Minibinder design against a bacterial SRPBCC domain-containing protein

The site on this bacterial SRPBCC domain-containing protein posed a problem of mixed chemistry. Aliphatic and aromatic side chains lay among glycine-rich loops and charges of both signs, so a binder had to cover greasy surface while accommodating polar neighbors. All structures and binding effects described here were computed, not measured.

Target sequence: MTKIRHRIGILGKPEKLFWALTEAEGLSGWWSTTASGMCAKGEKLQLGFGGVVTLKFIVESVHPTSSITIVCPDGPGSWRNSKLHFELMEDDNQTFLTLTHSSPIASEDDFLYFNTKWPVYLLSLRDLVEKGKGRPSPYDIPIFPGDNVTSNTE

Starting binder, 63 residues: MYFFTKESLKKLEKVLEKYKNRSSKIKDFLEIVKAVLSGKNPKGITFEELEKIFEEDVAYLFI

Backbone model:
């Protein structure tokens, strides 16, 4: 069993953050390329990345403005049977978000990648909530920028 | 689960070309895909083996 945990403070009340974590338009505003489904217990969420990878989640629990737990029963690598838990806690003028990403499958490469990638997406999430625009895939900041990035300029 | 055909691999090749600079693992996988599609596959990698490599070593890099 592996666990990746991060905390970020996001200005504002928890309602907009909760929207960003639970609605398809929200999820695809900071994380995935595409999103569909419904964030209610027993329902499905489907997140697409770059048109080649799909994560399918089953919603385990939702406590409005407080927490969300989703499970990925069948996914690539260490995503298989993984769980995401988002916990929101309002503190004065900000909301703290604690993310827990757990997996029964140990993979050092997956762990190292997501341990660094989650901060990138959490900053994207903060920008979506605070400023109205995040950087979902494929506009996320790459953490393994490849060998010859100077030859592929946008 | 991914079930590759020649056609789906050609489509994947185009996406891998676009994203190859995100990771050397994507670039290396692209070279394997090209070898399989061109028939220059000296290691005899099957489509099933290629699917496993994609699922375990490459797919997470798109997330």
């Amino acid at each position: 069993m592996t666990k990746i945990r991060h905390r970020i403070g996001i200005l504002g009340k928890p309602e907009k953050l909760f929207w960003a974590l639970t609605e398809a338009e929200g999820l695809s505003g900071w994380w995935s390329t595409t999103a569909s489904g419904m964030c209610a217990k027993g329902e499905k969420l489907q997140l697409g990345f770059g048109g080649v990878v799909t994560l399918k989640f089953i919603v385990e629990s939702v406590h409005p403005t407080s927490s969300i737990t989703i499970v990925c029963p069948d996914g690539p690598g260490s995503w298989r049977n993984s769980k995401l838990h988002f916990e929101l806690m309002e503190d004065d003028n900000q909301t703290f978000l604690t993310l827990t990403h757990s997996s029964p499958i140990a993979s050092e490469d997956d762990f190292l990648y997501f341990n660094t990638k989650w901060p990138v997406y959490l900053l994207s999430l903060r920008d979506l909530v605070e400023k109205g625009k995040g950087r979902p895939s494929p506009y996320d900041i790459p953490i393994f920028p490849g060998d010859n990035v100077t030859s592929n300029t946008e | 689960m991914y079930f590759f055909t020649k056609e789906s691999l050609k489509k994947l090749e185009k996406v891998l070309e676009k994203y190859k600079n995100r990771s050397s693992k994507i670039k290396d996988f692209l070279e394997i895909v090209k070898a399989v599609l061109s028939g220059k596959n000296p290691k005899g990698i099957t489509f099933e083996e290629l699917e496993k490599i994609f699922e375990e070593d490459v797919a997470y890099l798109f997330i």

In the starting model, the binder's first helix lay against target Val52. Its third helix ran past target Val53, Pro76 and Tyr113, and its terminal Ile63 sat among target Phe49, Val53, Leu55, Trp79 and Phe114. Each variant was built on the working design, the best one up to that point, and compared with it. Swaps always refer to binder residues.

The first variant was Met1Leu/Lys18Arg/Phe54Arg/Glu56Ile. Phe54 had rested on target Val53, Met1 and Glu56 had only grazed the target, and Lys18 had no stable contact. Predicted binding was sharply reduced. The binder took a different pose, with Arg18 paired to target Asp147 and Arg54 to target Asp74 beside Pro76. The new salt bridges apparently could not offset the disruption, though no single swap could be blamed.

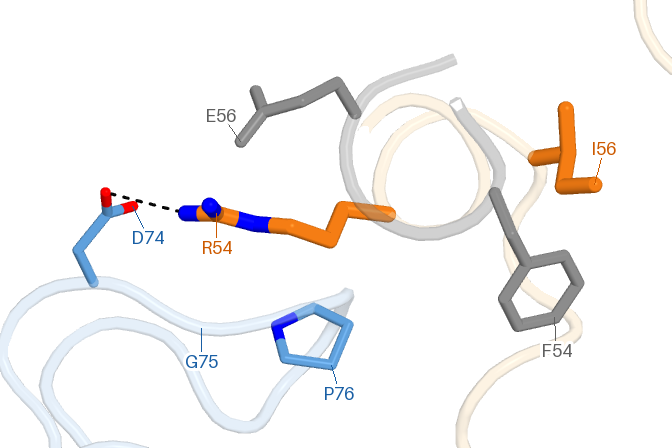
Phe54Arg/Glu56Ile near target Asp74 and Pro76, with the old binder overlaid on the new pose, old side chains gray, new ones orange and target residues blue. Here and below, any dashes link polar atoms that lie close in one sampled model; only those that persist from model to model count as bonds in the text.

Ser23Leu changed a loop residue whose backbone hydrogen-bonded to that of target Phe144. The modelled interaction got weaker. Leu23 lay against target Tyr113 and Phe144, but the backbone bond disappeared, as did the salt bridge from binder Lys25 to target Asp109. Despite polar contacts gained elsewhere, the larger side chain may have unsettled this loop.

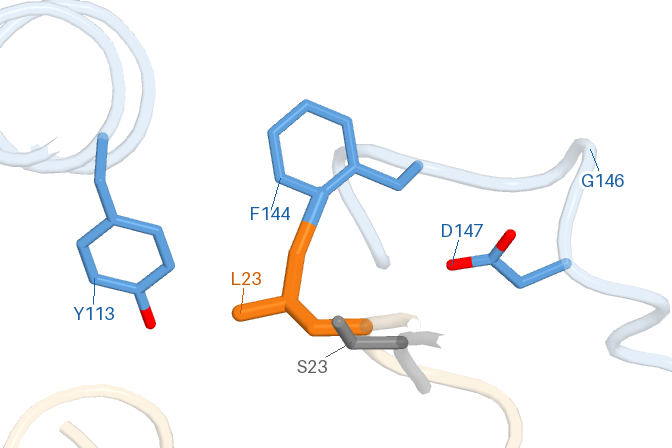
Ser23Leu with target Tyr113, Phe144 and Asp147.

Tyr19Trp/Ser23Asp/Phe54Thr/Phe62Ile altered that same serine and three aromatics: Tyr19 on target Pro138, Phe54 on target Val53, and Phe62 on target Val52 and Val53. This variant was predicted to bind far worse. It had no reliable pose, so the cause could not be traced.

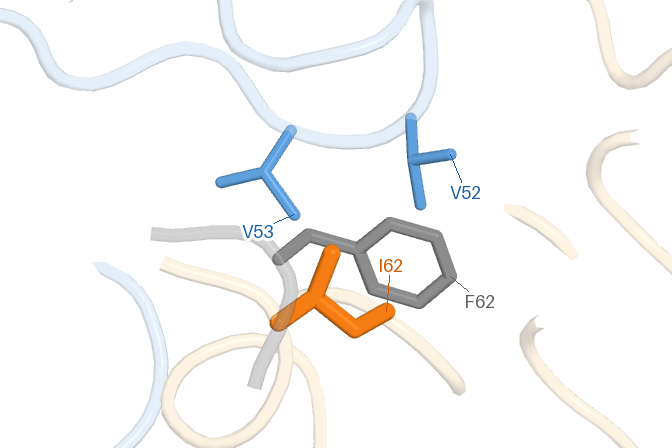
Phe62Ile beside target Val52 and Val53.

Tyr60Pro removed a ring that lay against target Asp110, Tyr113 and Phe114. Predicted binding was essentially unchanged, and the swap was not kept. Pro60 met target Pro76 instead, while binder Ala59 reached target Val53 and binder Glu56 paired with target Arg80. One set of contacts seemed to substitute for the other.

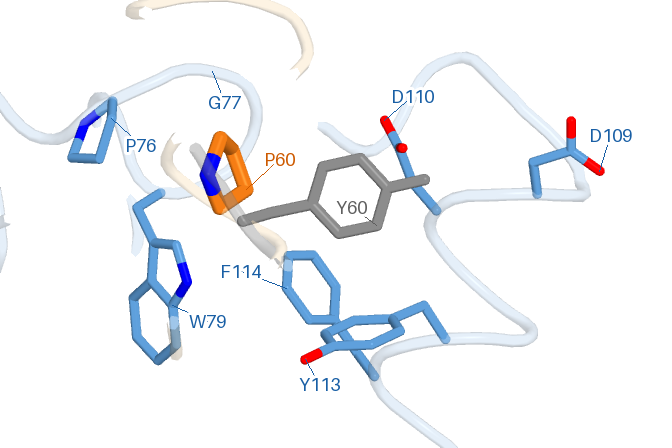
Tyr60Pro among target Pro76, Asp110, Tyr113 and Phe114.

Lys27Glu reversed a second-helix charge that only brushed target Asn148. The variant was far inferior by the score, and its placement became uncertain. So faint a contact did not explain the drop, though repulsion from nearby target Asp147 was one possibility.

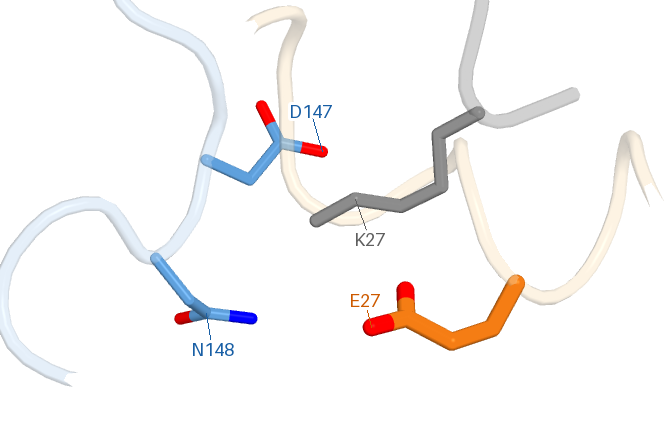
Lys27Glu near target Asp147 and Asn148, with the variant overlaid on the earlier pose.

Ser24Gln lengthened a residue at the fringe of target Asp147. The modelled interaction stayed about the same. Gln24 found no lasting partner, suggesting that this position contributed little, and serine remained.

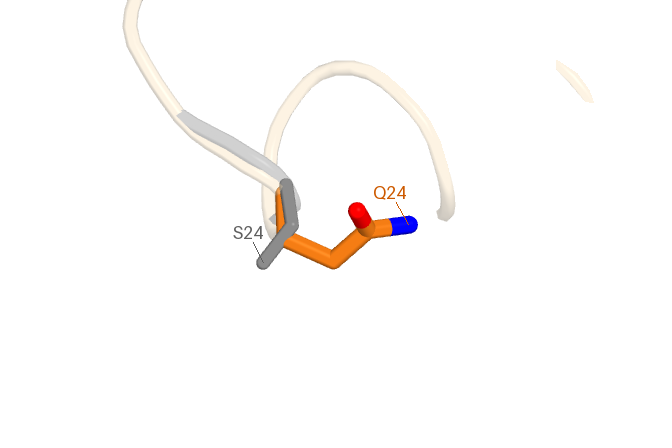
Ser24Gln with the old binder overlaid on the new pose and no target residue close enough to show.

Val15Gln put a longer, polar side chain where valine had touched target Val52. Predicted binding was improved, and this became the working design. Gln15 still lay against that valine, binder Phe54 now joined it, and binder Tyr2 hydrogen-bonded to the backbone of target Thr54. Glutamine's methylenes could plausibly cover the hydrophobic surface while its amide stayed hydrated.

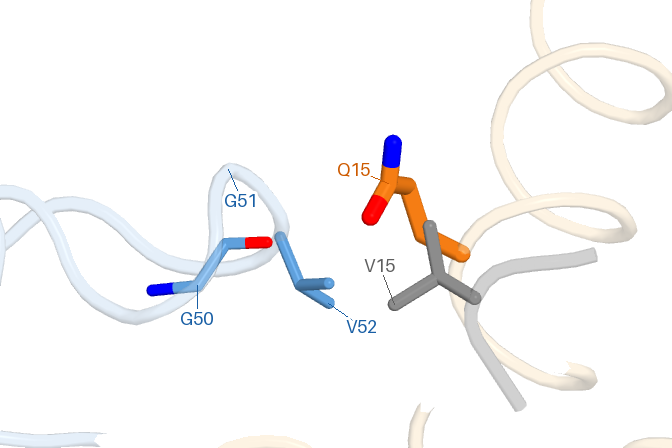
Val15Gln beside target Gly50, Gly51 and Val52.

Next came Ser8Phe/Glu55Arg/Tyr60Pro/Phe62Leu. Ser8 had no stable contact, Glu55 shared a backbone hydrogen bond with target Gly77, Tyr60 touched target Tyr113 and Phe114, and Phe62 covered target Val52 and Val53. The modelled interaction got stronger, and all four swaps were carried forward.

In a shifted pose, Phe8 settled on target Val52, binder Lys11 on target Gly51 and Val52, and Leu62 on target Val53. Pro60 met target Pro76 and Phe114. Arg55 kept the backbone bond and leaned on target Pro76, despite the like charge of target Arg80 nearby, while binder Arg22 lost its salt bridge to target Asp140. Fuller coverage of target Val52 was a likely benefit, but the credit belonged to the combination.

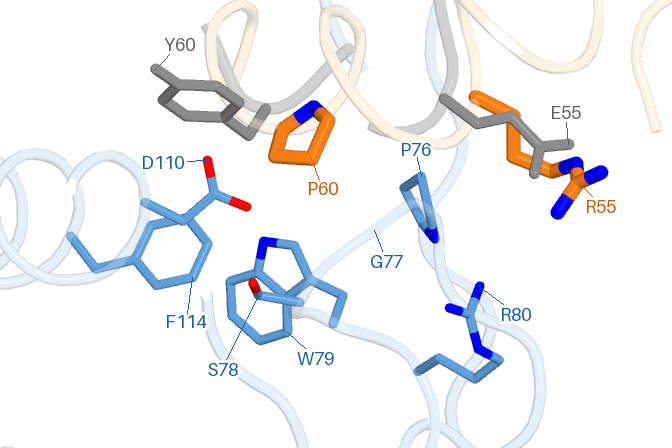
Tyr60Pro/Glu55Arg near target Pro76, Gly77, Arg80 and Phe114.

Pro60His replaced the proline lying on target Pro76 and Phe114. Predicted binding held level, so proline stayed. His60 touched target Gly77 and hydrogen-bonded to target Asp110, while binder Arg55 left target Pro76. As with the earlier single swap here, the position appeared able to trade partners at little cost.

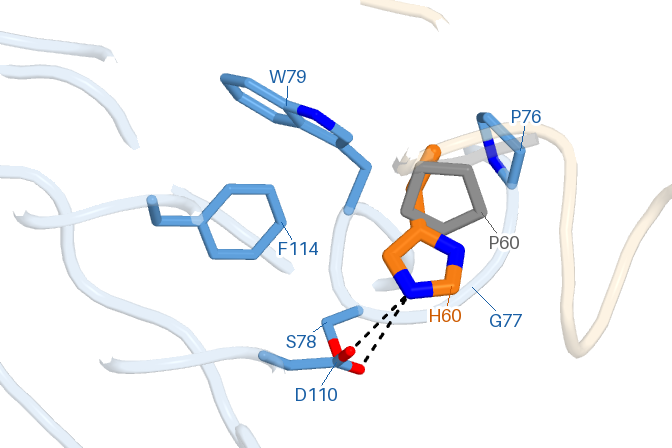
Pro60His among target Pro76, Gly77, Asp110 and Phe114.

Phe8Ser/Gln15Val/Asn41Asp/Leu62Phe restored three starting residues and changed Asn41, which had no stable contact. Phe8 and Gln15 had covered target Val52, and Leu62 target Val53. The variant was predicted to bind much worse. Val15 and Phe62 still reached target Val52, but Ser8 did not, and binder Lys11 lost its contacts. Binder Asn21 also lost a hydrogen bond to the backbone of target Pro145. The first helix seemed less well seated, although Asp41, still out of contact, may have contributed.

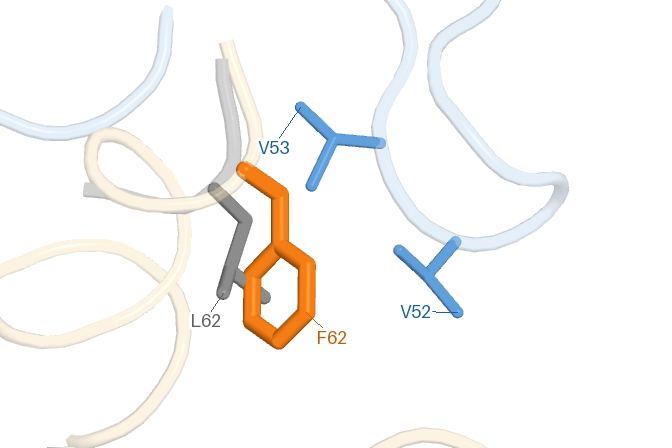
Leu62Phe beside target Val52 and Val53.

Phe8Ser/Gln15Val/Pro60Tyr/Leu62Phe reverted the same three residues on the target's valines, along with the proline on target Pro76 and Phe114. Predicted binding was reduced. Tyr60 returned to target Tyr113 and Phe114, and binder Lys11 and Asn21 lost the same contacts as before. Only Arg55 now differed from the start, so it could not sustain the gains alone.

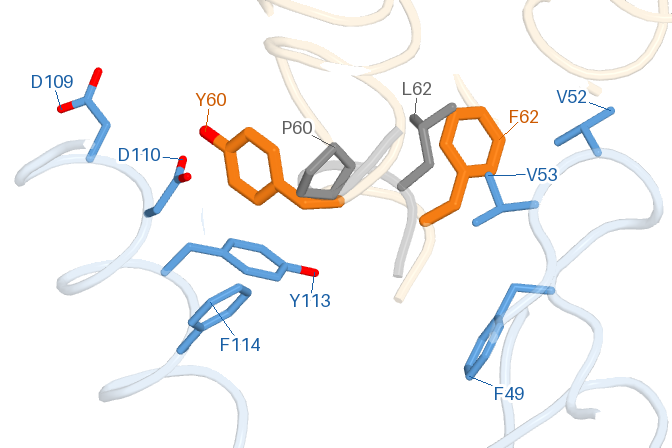
Pro60Tyr/Leu62Phe with target Val52, Val53, Tyr113 and Phe114.

Tyr2Gln changed a residue that by now only skimmed target Val52, Val53, Thr54 and Pro76. The modelled interaction was little changed, and tyrosine was retained. Gln2 made no stable contact, while binder Arg55 paired with target Asp74. The ring was apparently dispensable in this pose.

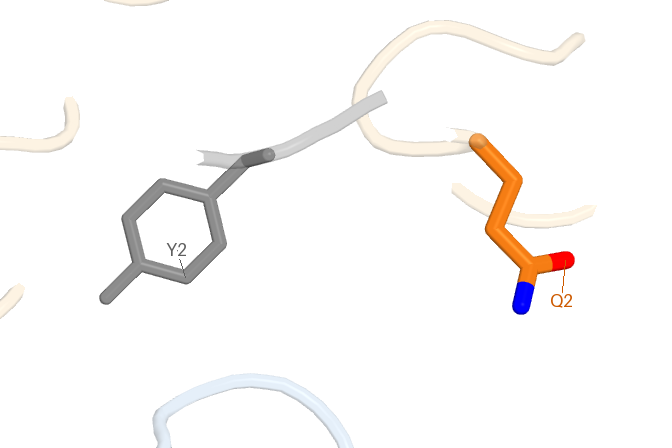
Tyr2Gln with the old binder overlaid on the new pose and no target residue within drawing range.

Lys11Phe put an aromatic ring where lysine lay across target Gly51 and Val52. The result was inferior by the score. Phe11 made the same contacts, but binder Phe8 came off target Val52. The two rings may have competed for one small patch that the flexible lysine had been able to share.

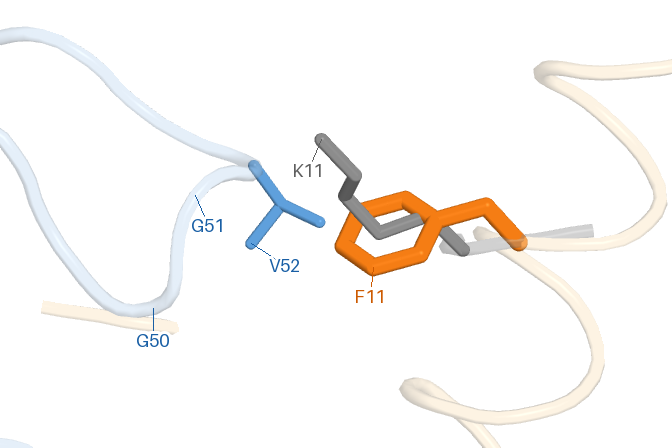
Lys11Phe against target Gly51 and Val52.

Lys18Glu reversed a charge in marginal contact with target Pro138, Gly146 and Asp147. The modelled interaction weakened. Glu18 had no lasting partner, and a carboxylate probably suited the neighborhood of target Asp147 poorly. Electrostatic effects can extend beyond direct contact.

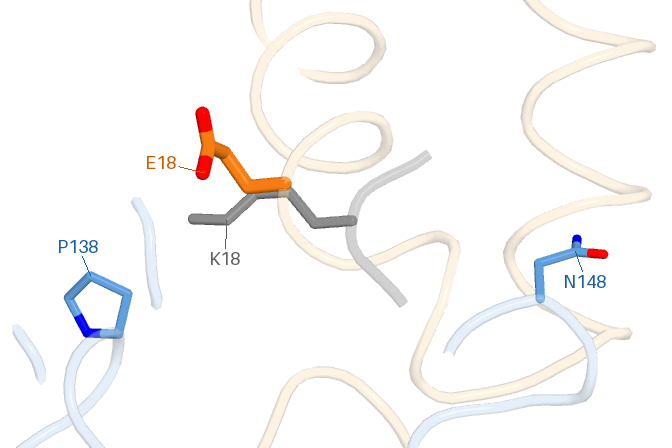
Lys18Glu near target Pro138 and Asn148.

Gln15Asp shortened and charged the side chain resting on target Val52. Predicted binding fell. Asp15 only grazed target Gly50 and Val52, and a new salt bridge from binder Arg55 to target Asp74 did not compensate. Since valine had also trailed glutamine here, reach probably mattered, and aspartate added a charge that is costly to shield from water.

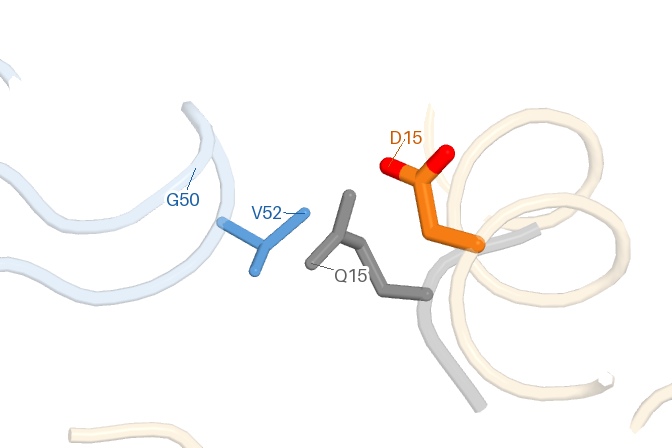
Gln15Asp beside target Gly50 and Val52.

Lys11Arg/Lys18Met/Tyr19Phe/Phe54Ile altered Lys11 on target Gly51 and Val52, Tyr19 on target Asp147, and the lightly engaged Lys18 and Phe54. The modelled interaction got much weaker. Arg11 exchanged its packing for a hydrogen bond to the backbone of target Gly51, Met18 and Phe19 reached target Asn148, and Ile54 made no stable contact. Thinner coverage of target Val52 and the missing charge near target Asp147 were plausible causes that could not be separated.

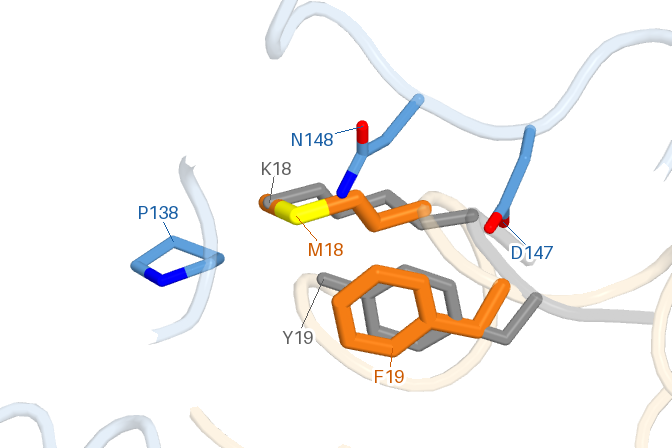
Lys18Met/Tyr19Phe near target Pro138, Asp147 and Asn148.

Phe8Tyr/Leu12Val/Pro60Asn/Ile63Tyr changed two residues on target Val52, the proline on target Pro76 and Phe114, and the isoleucine among target Phe49, Val53, Leu55 and Trp79. This variant was predicted to bind far worse. Tyr8 hydrogen-bonded to the backbone of target Val52, Val12 still touched that residue, and Asn60 bonded to target Asp110. Tyr63 kept target Phe49 and Trp79 and reached Tyr113 and Phe114, but left Val53 and Leu55. Binder Lys11 and Asn21 also lost their contacts. The bulkier terminal ring may have fitted poorly, though it was never tested alone.

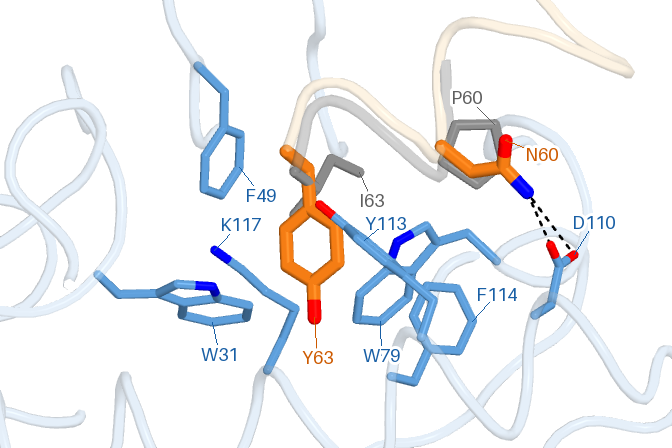
Ile63Tyr/Pro60Asn with target Phe49, Trp79, Asp110, Tyr113 and Phe114.

The best design overall therefore carried Ser8Phe/Val15Gln/Glu55Arg/Tyr60Pro/Phe62Leu. It was predicted to bind far better than the start, and its interface was modelled with confidence.

Final binder: MYFFTKEFLKKLEKQLEKYKNRSSKIKDFLEIVKAVLSGKNPKGITFEELEKIFREDVAPLLI

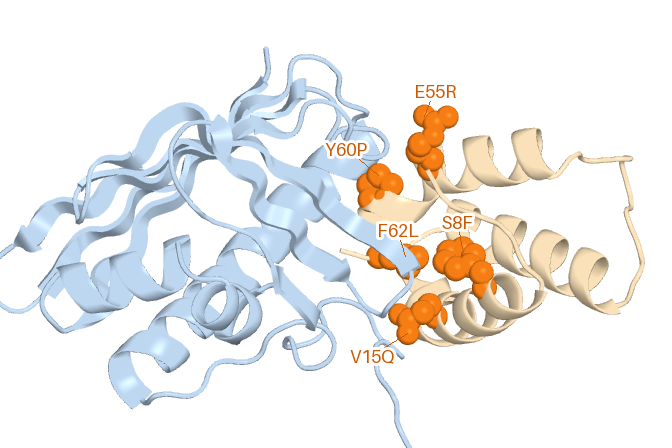
The whole final complex, with the target pale blue, the binder pale orange and side chains that differ from the start as orange spheres.

The predictions favored a binder that surrounded target Val52 with Phe8, Lys11, Leu12 and Gln15, the single swaps supporting a flexible chain at 11 and a long, neutral one at 15. At the other end, the best model placed Leu62 on target Val53, Leu61 on target Tyr113, and Ile63 in the hydrophobic cluster around target Phe49, Leu55 and Trp79, although none of these was tested alone. Binder Glu56, Lys25 and Arg22 supplied complementary charges for target Arg80, Asp109 and Asp147, respectively. Position 60 tolerated tyrosine, proline or histidine, and positions 2 and 24 accepted glutamine.

The predictions disfavored acidic residues at binder positions 15, 18 and 27, a second aromatic ring at 11, and leucine at 23. New salt bridges and hydrogen bonds did not rescue variants in which the existing hydrophobic packing was disturbed.